Side-chain choices in a minibinder against a CbbQ/NirQ/NorQ/GpvN family protein

The target is a bacterial protein of the CbbQ/NirQ/NorQ/GpvN family, or possibly one domain of it.

Target sequence: MTKEFATAFAQRWVESWNAHDLEKTLSFYSEDFIIETPMALLLYPQSGGTVVGKSEVSKYWAIGLKKNPHLRFELLDVLVGVNSLGIHLFNASSNKKSIELMCFNSDMKVHKSIAIYAE

Starting minibinder, 93 residues: GLSLEQLQALEAKVNGVYDKKKAPLYKIWDRATGDDPEVAKEWEEQGPPSEEEEARNYAISQRAEDAMFAINRVFMRIKAPIRAQINALQAQQ

The site on the target includes a helical stretch with Pro38, Met39, Leu42 and Leu43, another with Lys66 and Lys67, loops carrying His70 and Ser93, and the strand residues Lys96 and Tyr117. All structures and binding effects here are computed, not measured. Each candidate makes one binder mutation in the best design so far, the current lead.

1. Glu65 to Gly changes helix 3 of the starting design, which has no reliable pose to read contacts from. With this mutation, the target is predicted to find the binder a looser partner. The candidate has no dependable pose either, though glycine may destabilize the helix.

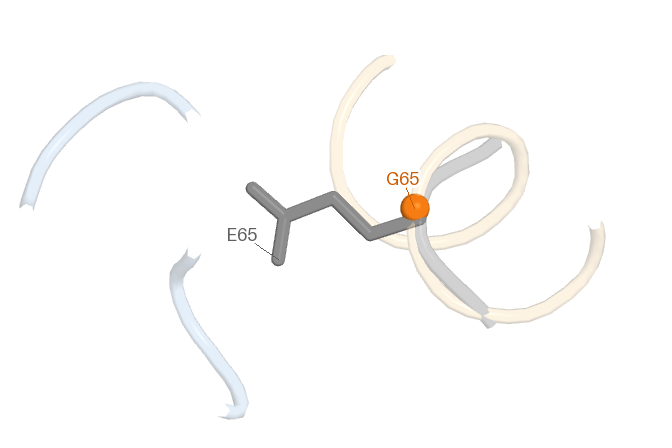
Glu65 to Gly, with the old binder laid onto the new pose, the old side chain gray and the new residue orange; target residues, otherwise blue, are too distant to draw. Only one of the repeated predictions is pictured each time, with dashes for its possible hydrogen bonds; the discussion ignores those that don't recur across predictions.

2. Phe69 to Leu trims an aromatic residue on helix 3, again with no known contacts. Grafting it onto the starting design leaves the predicted grip about the same. Neither version docks convincingly, so this says little about the position.

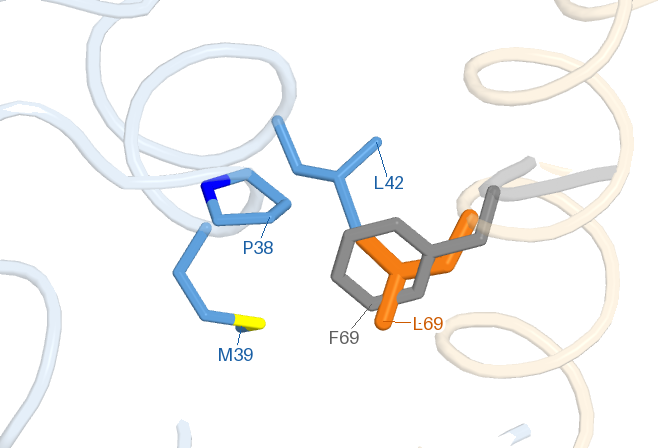
Phe69 to Leu, with target Pro38, Met39 and Leu42.

3. Glu54 to Asp shortens an acidic side chain on helix 3 whose partners are undefined. Modelled binding surpasses that of the start, and this becomes the current lead. A credible pose appears, with Asp54 hydrogen bonding to target His70. The shorter chain probably holds its carboxylate at a better distance from the ring.

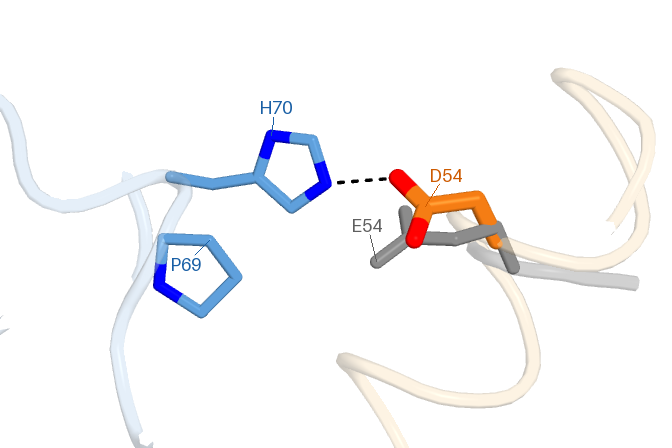
Glu54 to Asp, with target Pro69 and His70.

4. Tyr26 to Glu replaces a helix 1 residue that hydrogen bonds to the backbone of target Leu42. It is predicted to leave binding roughly unchanged, and Tyr26 stays. Glu26 finds no lasting partner, while binder Asp35 settles against target Lys67. Either the tyrosine's bond is worth little or the new contact offsets its loss.

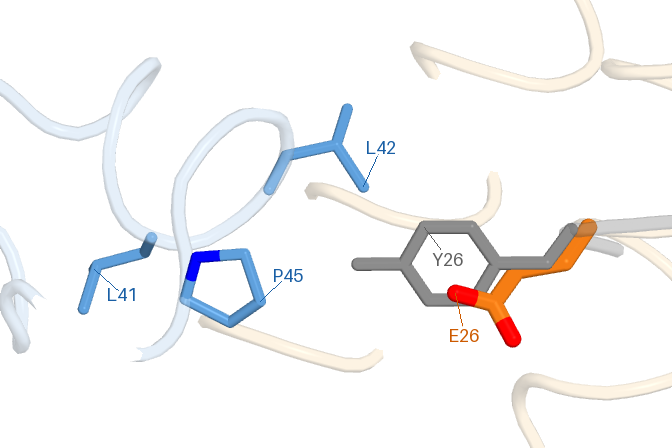
Tyr26 to Glu, with target Leu41, Leu42 and Pro45.

5. Asp54 to His exchanges the hydrogen-bond partner of target His70. The target is expected to find this candidate a far looser partner, and the pose becomes uncertain. Taken with the glutamate result, this suggests that His70 suits a short, acidic neighbor.

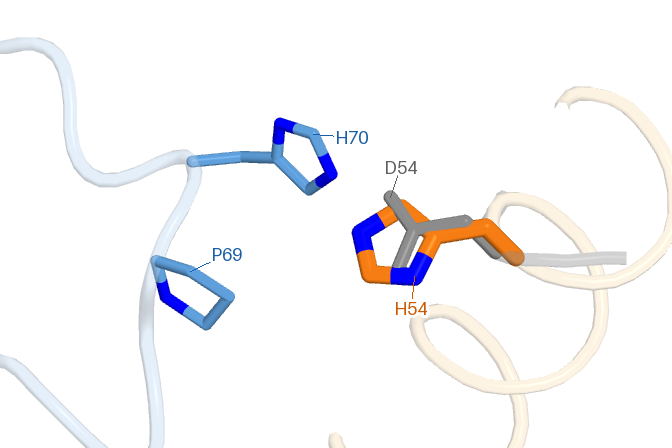
Asp54 to His, with target Pro69 and His70.

6. Tyr58 to His alters a helix 3 ring that lies against target Asn68, Pro69, His70 and Ser93 and hydrogen bonds to Ser93. The mutation greatly improves the computed grip and is carried forward. His58 still touches His70 and Ser93, and bonds to the Ser93 backbone. Binder Gln62 trades its bond to target Asn68 for contact with Ser94, and binder Asp35 leaves target Lys66. A smaller polar ring may sit more comfortably between these loops, even though it touches less of them.

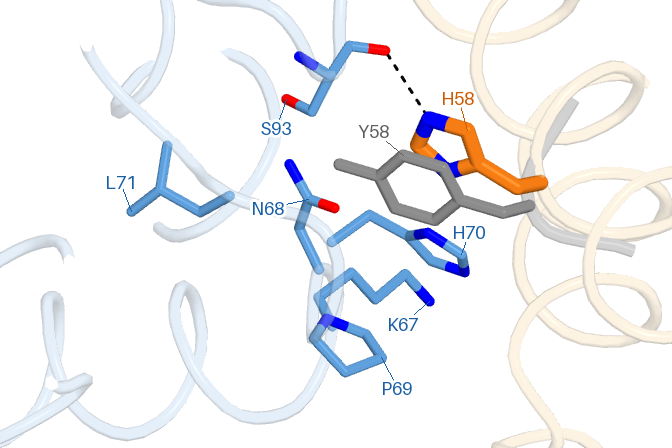
Tyr58 to His, with target Asn68, Pro69, His70 and Ser93 among the residues drawn.

7. Trp29 to Tyr changes the helix 1 residue resting on target Leu42, Leu43 and Lys67. Predicted binding trails the current lead by a wide margin. Tyr29 keeps Leu43 and Lys67 but misses Leu42, and binder Phe69 loses target Tyr117. The broad indole seems necessary to span both leucines.

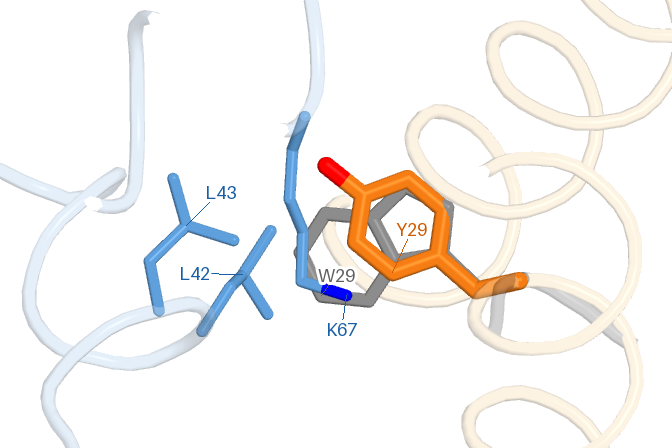
Trp29 to Tyr, with target Leu42, Leu43 and Lys67.

8. Phe69 to Glu swaps out a ring that, in the current lead, covers target Pro38, Met39, Leu42 and Tyr117. It is predicted to weaken binding sharply. Glu69 retains only Leu42 of these and forms a salt bridge with target Lys96, while binder Asp35 meets target Lys66 and Lys67. The charge pair apparently cannot repay the lost hydrophobic burial.

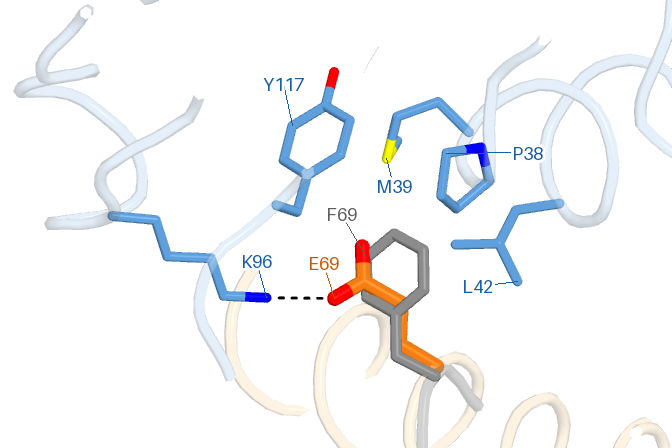
Phe69 to Glu, with target Pro38, Met39, Leu42, Lys96 and Tyr117.

9. Glu65 to Ala shortens a side chain that now leans on target Leu42. The modelled result is a much looser partner with no well-defined pose. Alanine favors helices, so helix stability alone is unlikely to explain both this and the glycine result. Glutamate's methylene groups may help enclose Leu42.

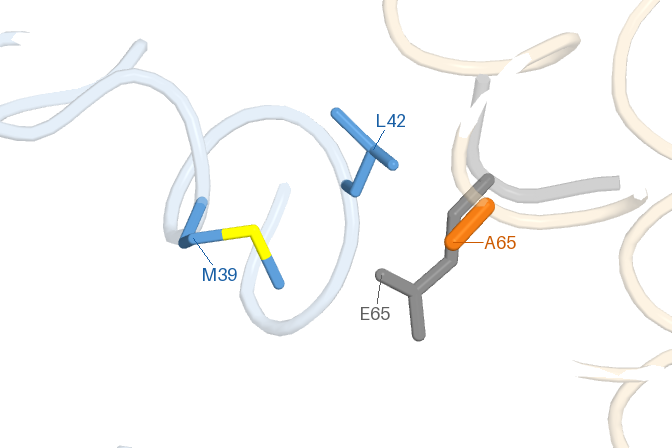
Glu65 to Ala, with target Met39 and Leu42.

10. His58 to Asp replaces the ring that touches target His70 and Ser93 and bonds to the Ser93 backbone. Grafting it onto the current lead greatly loosens the predicted grip. The binder can no longer be placed reliably. Aspartate offers neither a ring to pack with nor a side-chain hydrogen-bond donor, and either could matter.

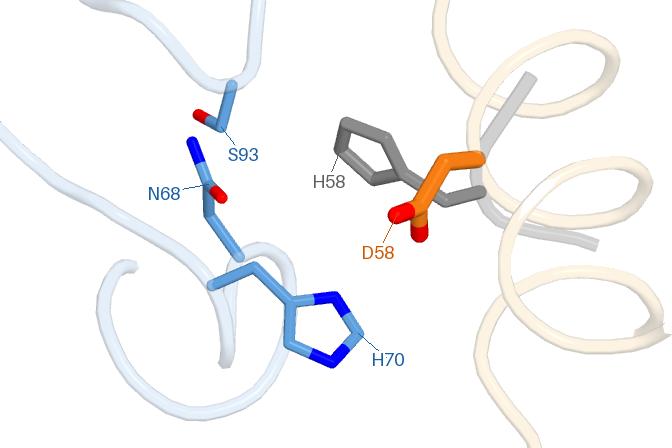
His58 to Asp, with target Asn68, His70 and Ser93.

11. Phe69 to Trp enlarges the ring over target Pro38, Met39, Leu42 and Tyr117. Computed binding falls far behind the current lead, although Trp69 touches the same residues. Binder Lys22 and Trp29 gain bonds to the target backbone at Leu41 and Lys67, respectively, and binder Asn72 reaches target Leu42. However, Trp29 comes off Leu42, and binder Thr33 loses its bond to Lys67. The extra bulk may disturb how helix 1 sits.

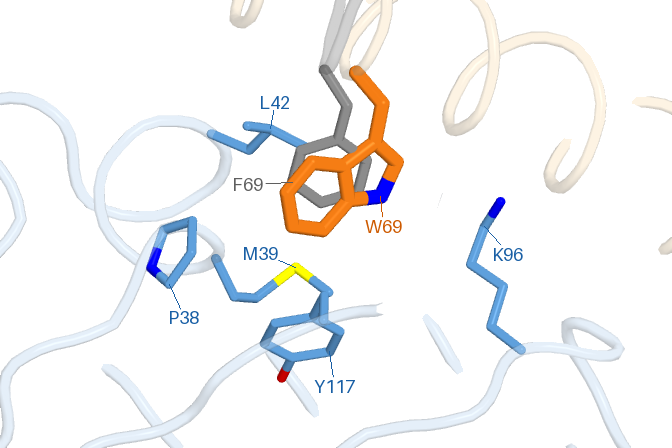
Phe69 to Trp, with target Pro38, Met39, Leu42, Lys96 and Tyr117.

12. Tyr18 to Arg changes a helix 1 residue with no persistent target contact. It is predicted to strengthen binding and joins the current lead. Arg18 has no steady partner on the target either, so the contacts do not explain the gain.

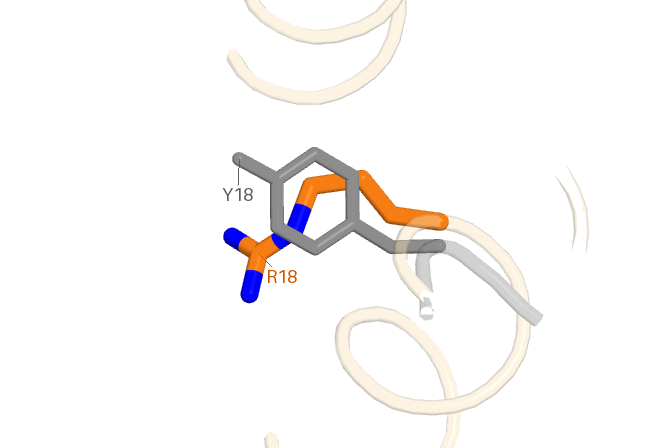
Tyr18 to Arg, with no target residue near enough to draw.

13. Lys22 to Arg modifies a helix 1 residue that only grazes target Leu41 and Leu42. The target is expected to find this a looser partner. Arg22 does hydrogen bond to the Leu41 backbone, so the loss has no obvious source in the contacts. Ordering and desolvating the arginine may cost more than the bond returns.

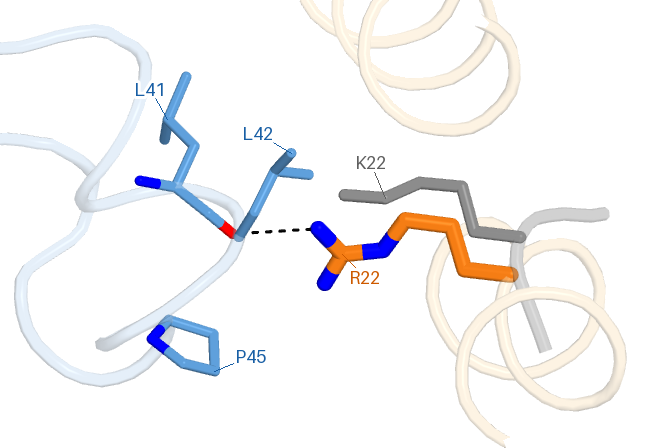
Lys22 to Arg, with target Leu41, Leu42 and Pro45.

14. Phe69 to Thr puts a small, branched residue where the ring meets target Pro38, Met39, Leu42 and Tyr117. The modelled grip loosens severely. Thr69 merely brushes Leu42, the binder shifts, and its Tyr26 stops packing against that leucine. Threonine is probably too small to cover the patch.

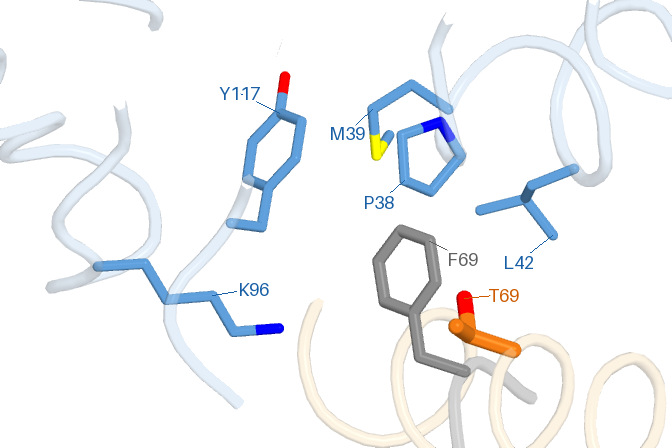
Phe69 to Thr, with target Pro38, Met39, Leu42, Lys96 and Tyr117.

15. Glu65 to Ala returns, now alongside Arg18, with the glutamate still resting on target Leu42. Predicted binding again trails far behind, and no trustworthy pose emerges. Whatever Arg18 contributes, it does not seem to substitute for Glu65.

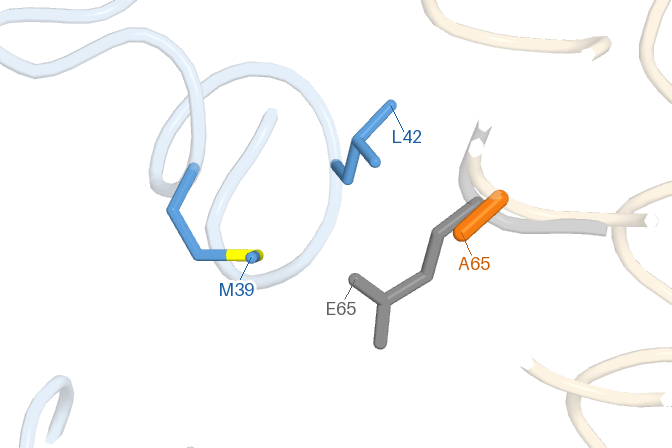
Glu65 to Ala, laid onto the earlier design's pose, with target Met39 and Leu42.

16. Phe69 to Met substitutes a flexible hydrophobic chain for the ring on target Pro38, Met39, Leu42 and Tyr117. It is predicted to weaken binding. Met69 holds only Pro38 and Leu42, and binder Tyr26 loses its packing on Leu42. The penalty is milder than with threonine or glutamate, plausibly because more nonpolar cover survives.

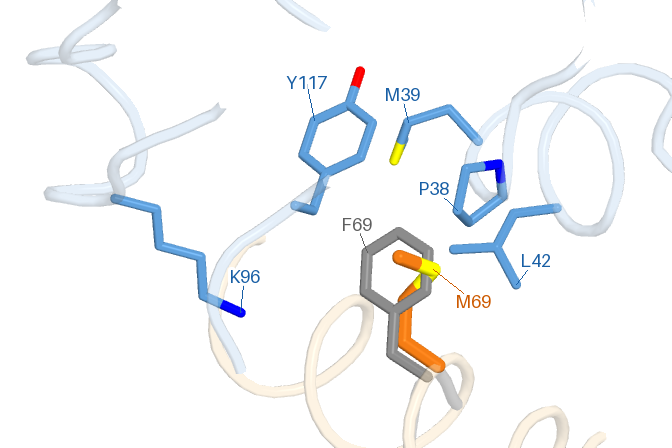
Phe69 to Met, with target Pro38, Met39, Leu42, Lys96 and Tyr117.

17. Thr33 to Trp enlarges a helix 1 residue that touches and hydrogen bonds to target Lys67. The computed outcome is a looser partner. Trp33 still touches Lys67, bonds to its backbone and reaches target Pro69 and His70. Binder Trp29 also bonds to that backbone, and binder Asp35 meets target Lys66. These added contacts do not explain the decline, though the indole might crowd the His70 loop.

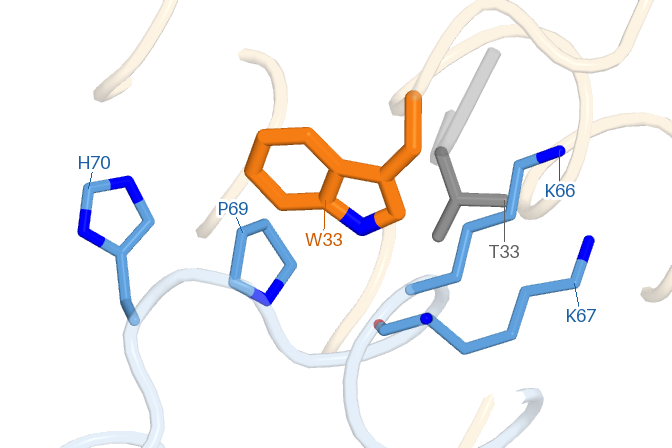
Thr33 to Trp, with target Lys66, Lys67, Pro69 and His70.

18. Phe69 to Asp places a short acid where the ring contacts target Pro38, Met39, Leu42 and Tyr117. Grafting it onto the current lead greatly loosens the predicted grip, and the pose is unresolved. As with glutamate, a charge is probably a poor match for this nonpolar surface.

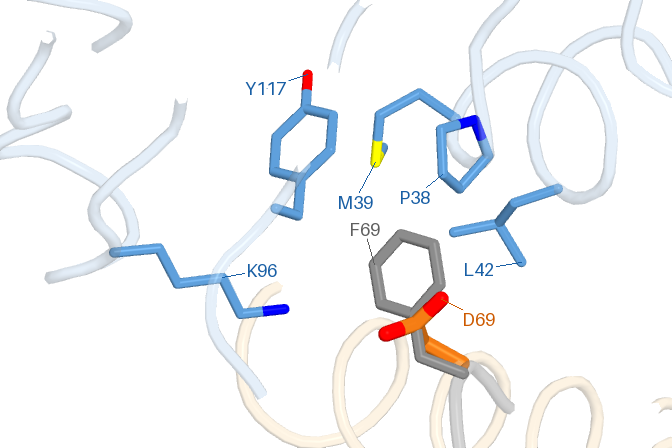
Phe69 to Asp, with target Pro38, Met39, Leu42, Lys96 and Tyr117.

The best design overall is candidate 12, which combines Glu54 to Asp, Tyr58 to His and Tyr18 to Arg. It has a confidently modelled interface and is predicted to bind far better than the start.

Final sequence: GLSLEQLQALEAKVNGVRDKKKAPLYKIWDRATGDDPEVAKEWEEQGPPSEEEDARNHAISQRAEDAMFAINRVFMRIKAPIRAQINALQAQQ

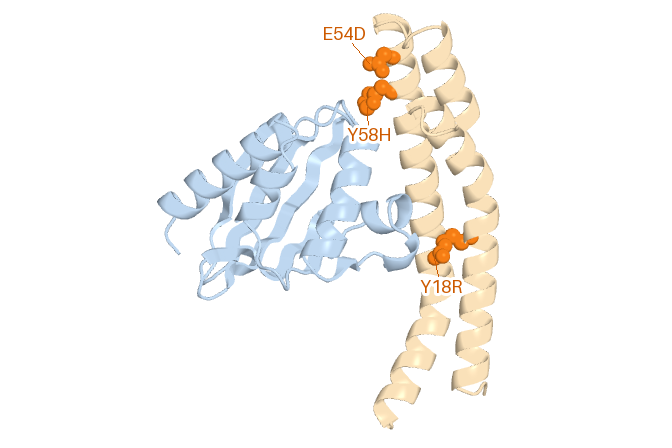
The final complex, with the target pale blue, the binder pale orange and side chains that differ from the start as orange spheres.

The predictions favor a binder that surrounds target Leu42 and its hydrophobic neighbors with Phe69, Trp29 and the long side chain of Glu65. Binder Met68 and Tyr26 also touch this leucine, though Tyr26 appears replaceable. Once a pose is established, phenylalanine outranks every smaller, larger or charged replacement tried at position 69; leucine is tested only before that point.

At the target's His70 and Ser93 loops, the predictions favor compact polar residues, namely a short acid at binder position 54 and histidine at 58. Arginine is preferred to tyrosine at 18 for reasons that remain unclear. Binder Asp30 and Asp35 form salt bridges with target Lys67, and binder Asp66 with target Lys96, although no candidate tests those acids directly.

On the binder, the predictions argue against shrinking Trp29 or Glu65, placing an acid at 58 or 69, putting tryptophan at 33 or 69, and swapping Lys22 for arginine. At this site, a side chain of the right size and chemistry appears to matter more than added contacts.